Designing a nanobody against a Vibrio DUF2787 protein

The target is a DUF2787 domain-containing protein from Vibrio: MKMIFTTEKLLLPVTTDLQGKLEQIANQHDLPTASTRALTYNFRDASYSAEDGGWHPVEIRIEQHQERWHFSYITDFSYVGYPYPELVKEVDFDFANGEAAFLYMPPQPISDTNVIDFYQMWELNFMTYLHMDVYDEITITID

The starting nanobody, numbered sequentially rather than by an antibody scheme: DVQLVESGGGLVQPGGSLRLSCAASESIFSNNFMAWYRQGPGEQRELVAVISSGGNTYYADSVKGRFTISRDNAKNMVYLLMSNLRPEDTAVYYCNRLMGGPWGQGTQVTVSS

Computed backbone of the complex, before any changes:
Amino acid sequence: MKMIFTTEKLLLPVTTDLQGKLEQIANQHDLPTASTRALTYNFRDASYSAEDGGWHPVEIRIEQHQERWHFSYITDFSYVGYPYPELVKEVDFDFANGEAAFLYMPPQPISDTNVIDFYQMWELNFMTYLHMDVYDEITITID
Amino acid sequence: DVQLVESGGGLVQPGGSLRLSCAASESIFSNNFMAWYRQGPGEQRELVAVISSGGNTYYADSVKGRFTISRDNAKNMVYLLMSNLRPEDTAVYYCNRLMGGPWGQGTQVTVSS
């Protein structure tokens, strides 16, 4: 299966490496992408907990419009709070609304140079973790 | 197991400098991007700086031009050189791999006139 991602209106410099990995994962899940409107990828380290640490969950949503895939959001989560930790959004790159949110900070335009610079570091790190196979639970939700 | 040890904090006057150190276990340090975070009194933890395994850096706007992150891959050490310190830099400072845990105890930095 081939996934063609849009090259226009890409608000962050999402690499072809990430795009290719998402295609590879969809193929491993044997998904019918030709008729599928949206995919939501969830990457988890099953042992991650507030007490013991581990790797943060990541969720990536892509949507197909006119046979081209567009990113909707990329979100990184962490446990926060005491005595009852909850999993909350630590970093949220919201392509649909053009905003980036960092935990405990006001939303910023996704086009800010600082956001773009952080995204590049974030994505390279995420790709490194994917190559290390740190996520032992990868699931896809189809819409 | 002790996986992260932050040190080098202390009391300093505004305009002063401090150098923080982080000793990380090999499992935390190797091939990972390393970061410094801070948590001020009554505040939540926020990202301060990141350094890639190859030495590329990122800084939060609040510290750009004043703080320098560095790493010594042979010693599994990460450093934060803080210059021109301000009262709002008062916090417990933590190091960690980016997008992961667990957390160390941190090191206290107090900037007070």

Nothing here has been measured, and all structures and outcomes are computed predictions.

Trial 1. The first mutation puts aspartate in place of the binder's Arg97, a CDR3 residue that rests against target Trp55. The way I see it, this is a large predicted loss for binding, so the starting sequence remains the working design. No reliable binding pose emerges. Arginine's long, positive side chain suits an aromatic face, and a short, negative one probably cannot substitute.

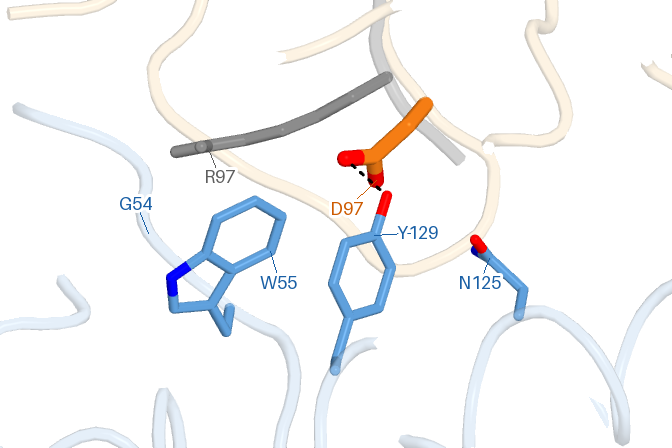
Aspartate in place of binder Arg97 near target Gly54, Trp55, Asn125 and Tyr129, with the old side chain gray, the new one orange and target residues blue. Throughout, dashed lines are the polar contacts of just the one model drawn; a bond that most other predictions lack is treated as absent in the text.

Trial 2. Tyrosine goes in place of CDR3 Leu98, which touches target Asn125 and hydrogen bonds through its backbone to Asn125 and Tyr129. Summary for Tyr98: a predicted setback, and it is dropped. The complex no longer has a convincing arrangement. Either the bulk of the ring or its polar hydroxyl could be responsible.

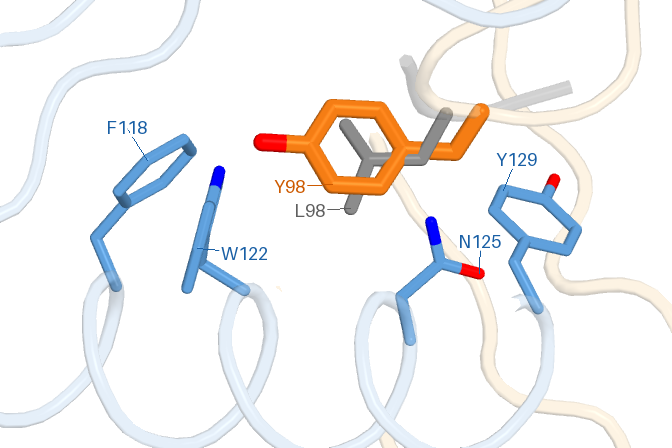
Tyrosine in place of binder Leu98, with target Phe118, Trp122, Asn125 and Tyr129.

Trial 3. The binder is altered by phenylalanine in place of that same Leu98, beside target Asn125 and Tyr129. Its predicted grip is thereby greatly tightened, and this becomes the working design. Phe98 keeps leucine's contacts and also reaches Phe118 and Met121 on the target helix, while binder Met99 picks up target Glu90. The ring seems to fill a hydrophobic space that leucine leaves partly empty, which makes the hydroxyl the likelier problem with tyrosine.

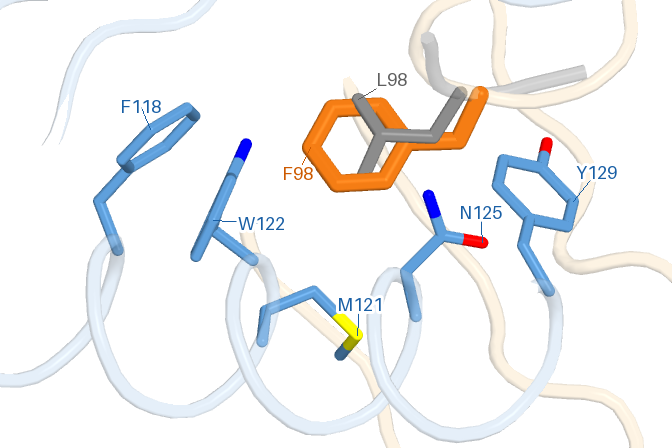
Phenylalanine in place of binder Leu98, with target Phe118, Met121, Trp122, Asn125 and Tyr129.

Trial 4. Next comes glutamine in place of CDR3 Gly100, which only grazes target Gly54 and His56. I read this as a large loss for predicted binding, and Gly100 stays. The nanobody adopts a different pose, in which Gln100 has no consistent partner on the target. Glycine may allow a backbone shape or a close approach that a side chain disturbs.

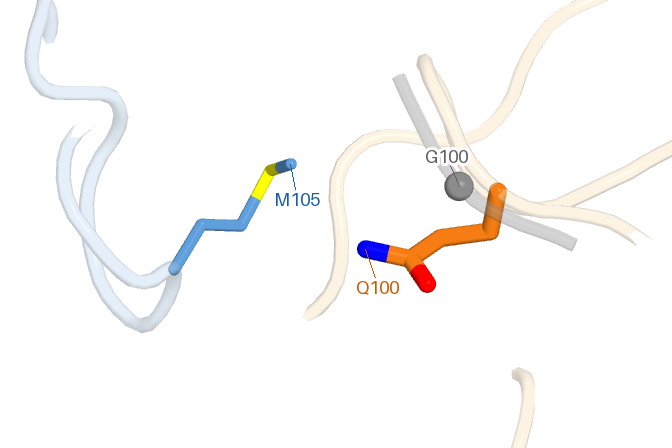
Glutamine in place of binder Gly100, with target Met105 drawn and the old binder superimposed on the new pose.

Trial 5. This trial combines tyrosine in place of CDR2 Val50, which touches target Met121, with valine in place of Arg97, the partner of target Trp55. Summary for the pair: a major predicted setback, so neither is kept. The pose shifts, with Tyr50 against Phe118 and Met121, and Val97 against Tyr129 instead of Trp55. Binder Phe33 and Gln44 find new contacts, but Phe33 loses target Leu124, binder Leu47 loses Phe118 and binder Tyr58 loses Asp117. Crowding at position 50 and the missing arginine are both plausible causes.

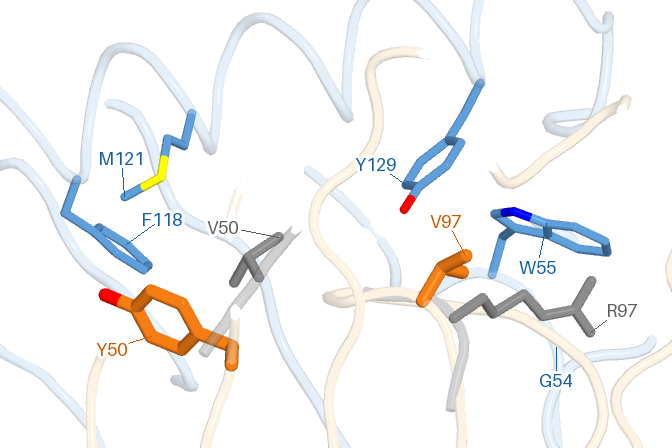
Tyrosine in place of binder Val50 and valine in place of Arg97, with target Gly54, Trp55, Phe118, Met121 and Tyr129.

Trial 6. The binder now takes arginine in place of Gly100, at the edge of target Gly54 and His56. Its modelled grip is loosened, and the working design stands. Arg100 hydrogen bonds to the Gly54 backbone and lies against Trp55 and Tyr129. However, binder Arg97 loses Trp55, and Phe98 loses its backbone bond to target Asn125. The newcomer may simply displace an existing partner, and as with glutamine, the loop seems better off without a long side chain here.

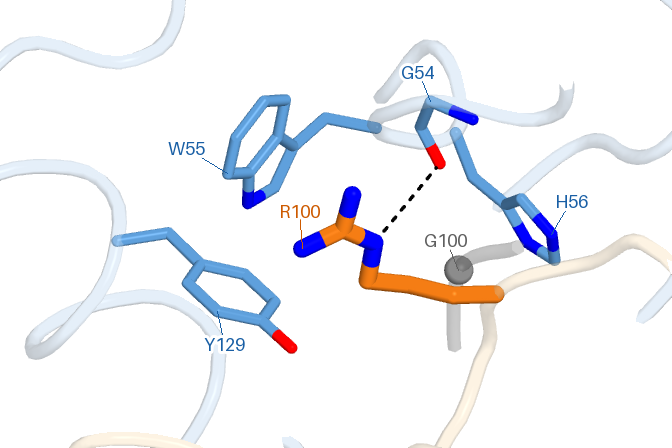
Arginine in place of binder Gly100, with target Gly54, Trp55, His56 and Tyr129.

Trial 7. Aspartate goes in place of binder Phe98, whose ring sits against target Phe118, Met121 and Asn125. To my eye, this is a heavy predicted loss for binding, and it is discarded. The model finds no dependable pose. Presumably the mutation both removes the ring's packing and puts a charge in hydrophobic surroundings, where giving up water is costly.

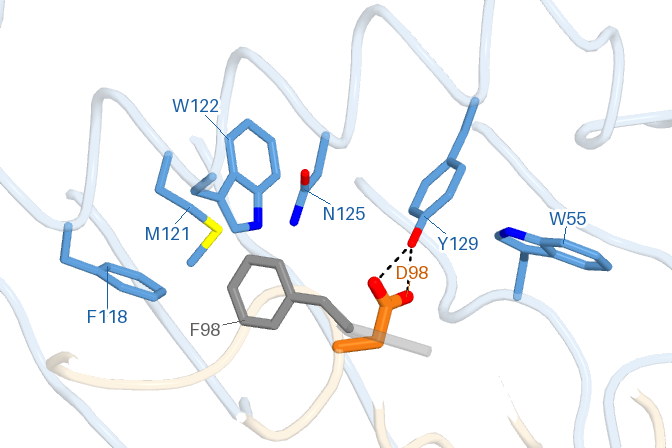
Aspartate in place of binder Phe98, with target Trp55, Phe118, Met121, Trp122, Asn125 and Tyr129.

Trial 8. Two CDR3 mutations come together: tryptophan in place of Arg97, next to target Trp55, and tyrosine in place of Gly101, which shares a backbone hydrogen bond with target Gly54. Summary for these two: a large predicted setback, and both are dropped. Where the nanobody sits becomes uncertain. Two big rings may be more than this target loop can accommodate, though neither can be blamed individually.

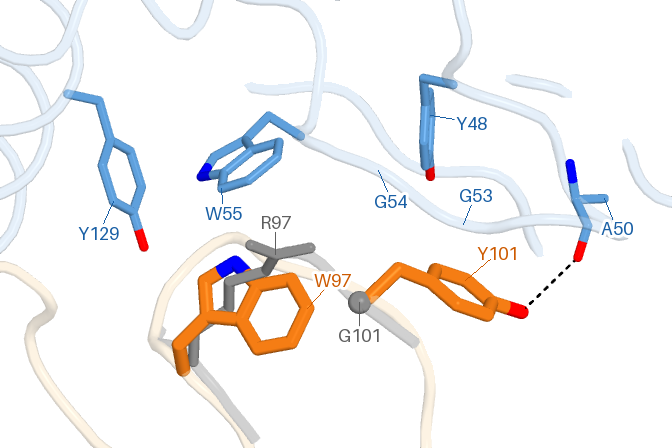
Tryptophan in place of binder Arg97 and tyrosine in place of Gly101, with target Tyr48, Ala50, Gly53, Gly54, Trp55 and Tyr129.

Trial 9. The binder is altered by glycine in place of CDR1 Asn31, which only brushes target Thr128 and Met132. Its expected grip is thereby tightened, and Gly31 joins the working design. The glycine has the same faint contacts, and binder Phe98 actually loses its backbone bond to target Asn125, so the contacts do not explain the gain. Perhaps glycine lets CDR1 take a more comfortable shape.

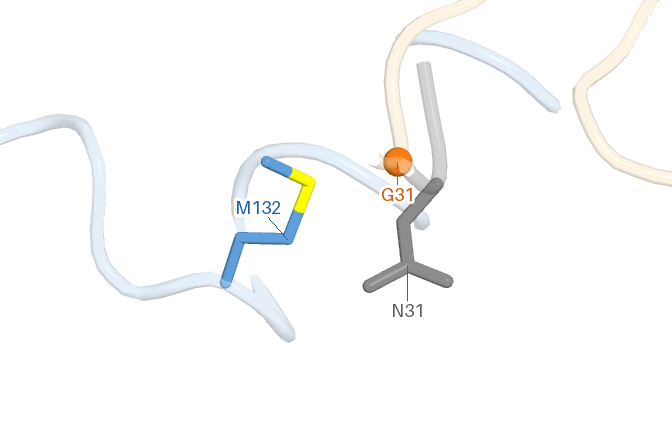
Glycine in place of binder Asn31, with target Met132.

Trial 10. Here we have asparagine in place of CDR2 Ser53, which has no regular target contact, and aspartate in place of Gly101, the backbone partner of target Gly54. The way I see it, the pair is a predicted gain for binding, and both carry forward. Asn53 just skims target Thr128, whereas Asp101 nestles against Tyr48 and His56 and hydrogen bonds to both, as well as to the Gly54 backbone. Binder Arg97 also bonds to that backbone, Phe98 reaches target Trp122, and the Met99 backbone now bonds to the side chain of His56 instead of its backbone. A carboxylate suits these hydrogen bond donors, but neither mutation is tested alone, so the credit belongs to the pair.

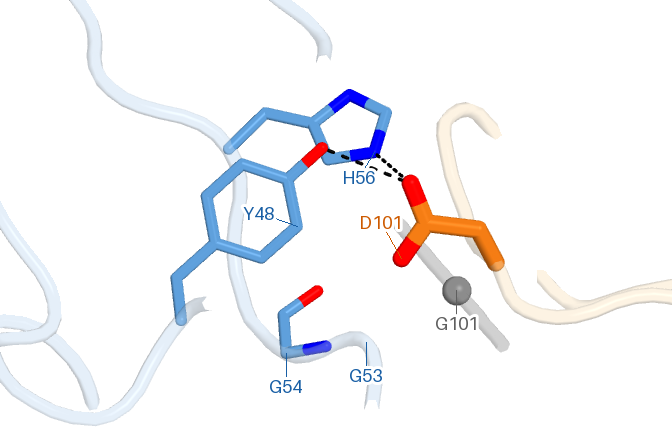
Aspartate in place of binder Gly101, with target Tyr48, Gly53, Gly54 and His56.

Trial 11. Tyrosine goes in place of CDR2 Ser52, which lightly touches target Met121 and Leu124. Summary for Tyr52: a severe predicted setback, so serine stays. No trustworthy complex results. Although those hydrophobic neighbors could suit a ring chemically, there is probably too little room for one.

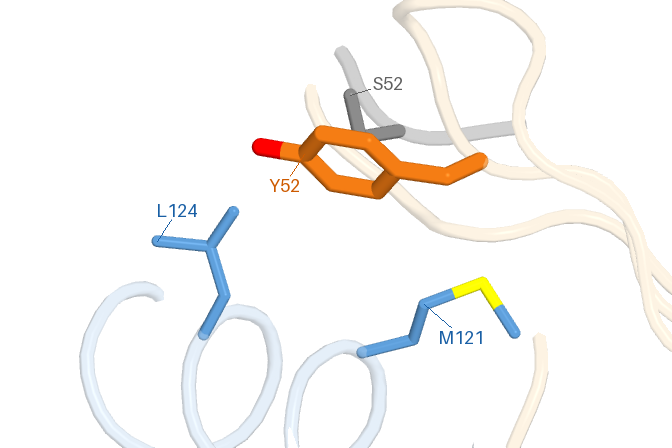
Tyrosine in place of binder Ser52, with target Met121 and Leu124.

Trial 12. The binder receives glutamine in place of Phe98, which now contacts target Phe118, Met121, Trp122 and Asn125. Its predicted grip is much loosened, and Phe98 is retained. Gln98 keeps the Asn125 contact and the backbone bond to Tyr129 but misses all three hydrophobic residues. Nearby, binder Arg97 loses its bond to target Gly54, and Met99 trades target Glu90 for Trp122. Since neutral glutamine also fares poorly, the site appears to need hydrophobic bulk, beyond the mere absence of charge.

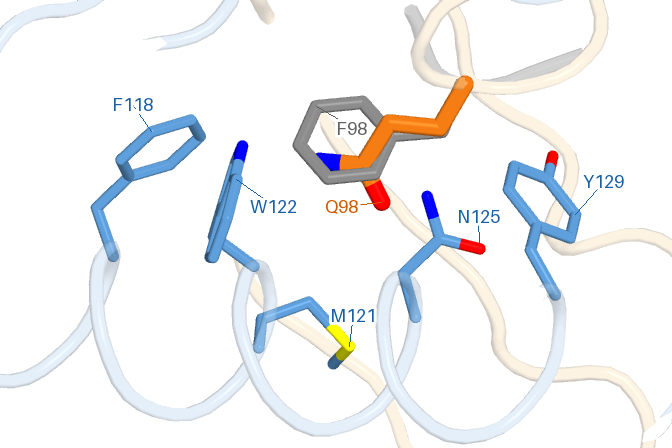
Glutamine in place of binder Phe98, with target Phe118, Met121, Trp122, Asn125 and Tyr129.

Trial 13. This trial pairs valine in place of binder Gly31, close to target Thr128 and Met132, with leucine in place of Phe98, in its pocket by target Phe118, Met121 and Trp122. I take this as a large predicted loss for binding, and neither is adopted. The pose can no longer be pinned down. Leucine is already the less favored residue in trial 3, and a branched valine may restrict CDR1, but their shares are unknown.

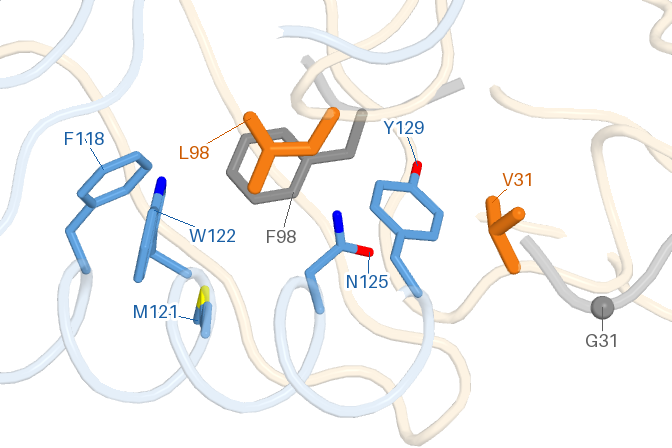
Leucine in place of binder Phe98 and valine in place of Gly31, with target Phe118, Met121, Trp122, Asn125 and Tyr129.

Trial 14. Histidine goes in place of CDR1 Phe33, which covers target Met121, Leu124, Asn125 and Thr128, along with tyrosine in place of Phe98, which occupies the adjoining pocket. Summary for the combination: a major predicted setback, leaving the working design unchanged. There is no credible pose to inspect. Both mutations add polarity against a largely hydrophobic helix face, though Tyr98 is unfavorable alone in trial 2, so this says little about His33 itself.

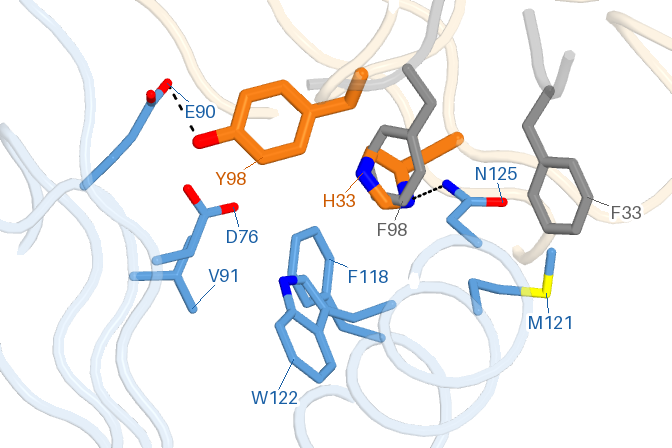
Histidine in place of binder Phe33 and tyrosine in place of Phe98, with target Asp76, Glu90, Val91, Phe118, Met121, Trp122 and Asn125.

Trial 15. The binder is altered by leucine in place of Phe98 and glycine in place of Asp101, restoring the starting residues at the helix pocket and beside target Tyr48 and His56. Its modelled grip is thereby greatly loosened, and both reversions are rejected. Leu98 touches Asn125 and makes backbone bonds to Asn125 and Tyr129, but lacks the ring's hydrophobic contacts. Gly101 has only its backbone bond to Gly54, and binder Arg97 loses its own bond there. The result probably reflects lost packing, lost hydrogen bonds or both.

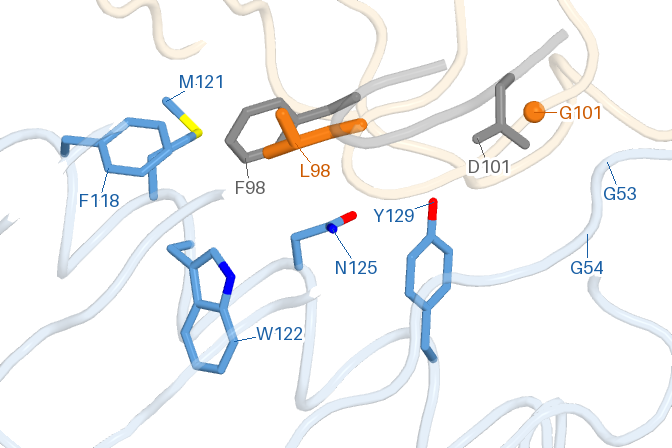
Leucine in place of binder Phe98 and glycine in place of Asp101, with target Gly53, Gly54, Phe118, Met121, Trp122, Asn125 and Tyr129.

The best design overall comes from trial 10 and carries Gly31, Asn53, Phe98 and Asp101. It has a confidently modelled interface and is predicted to bind far better than the start: DVQLVESGGGLVQPGGSLRLSCAASESIFSGNFMAWYRQGPGEQRELVAVISNGGNTYYADSVKGRFTISRDNAKNMVYLLMSNLRPEDTAVYYCNRFMGDPWGQGTQVTVSS

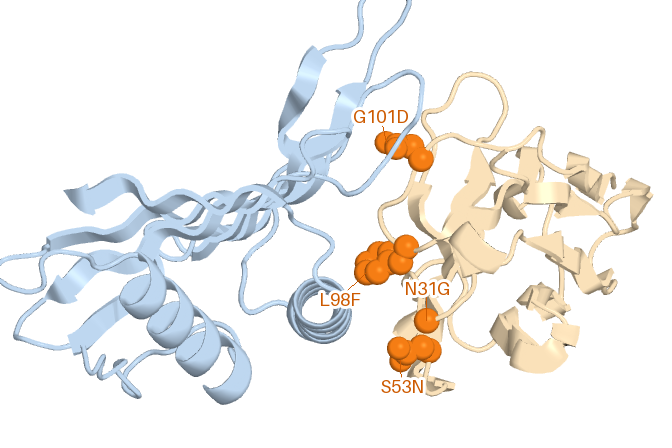
The whole final complex, with the target pale blue, the binder pale orange and the side chains that differ from the start as orange spheres.

So what does this target want? Above all, the predictions favor phenylalanine at binder position 98, against target Phe118, Met121, Trp122 and Asn125. Leucine, tyrosine, glutamine and aspartate all do worse. Binder Phe33, Leu47, Val50 and Tyr58 extend the hydrophobic cover along that helix, with Tyr58 also hydrogen bonding to target Asn114, although none of the four is tested alone.

At the target loop from Tyr48 to His56, the predictions favor a polar network. Binder Arg97 lies against Trp55 and hydrogen bonds to the Gly54 backbone and nearby Tyr129, while the Met99 backbone bonds to His56. Asp101, introduced together with Asn53, engages Tyr48, Gly54 and His56.

Elsewhere in the binder, small residues come out ahead: glycine at 31 and 100, and serine at 52. The predictions argue against a negative charge at 97, polar groups at 98, long side chains at 100 and a bulky ring at 52.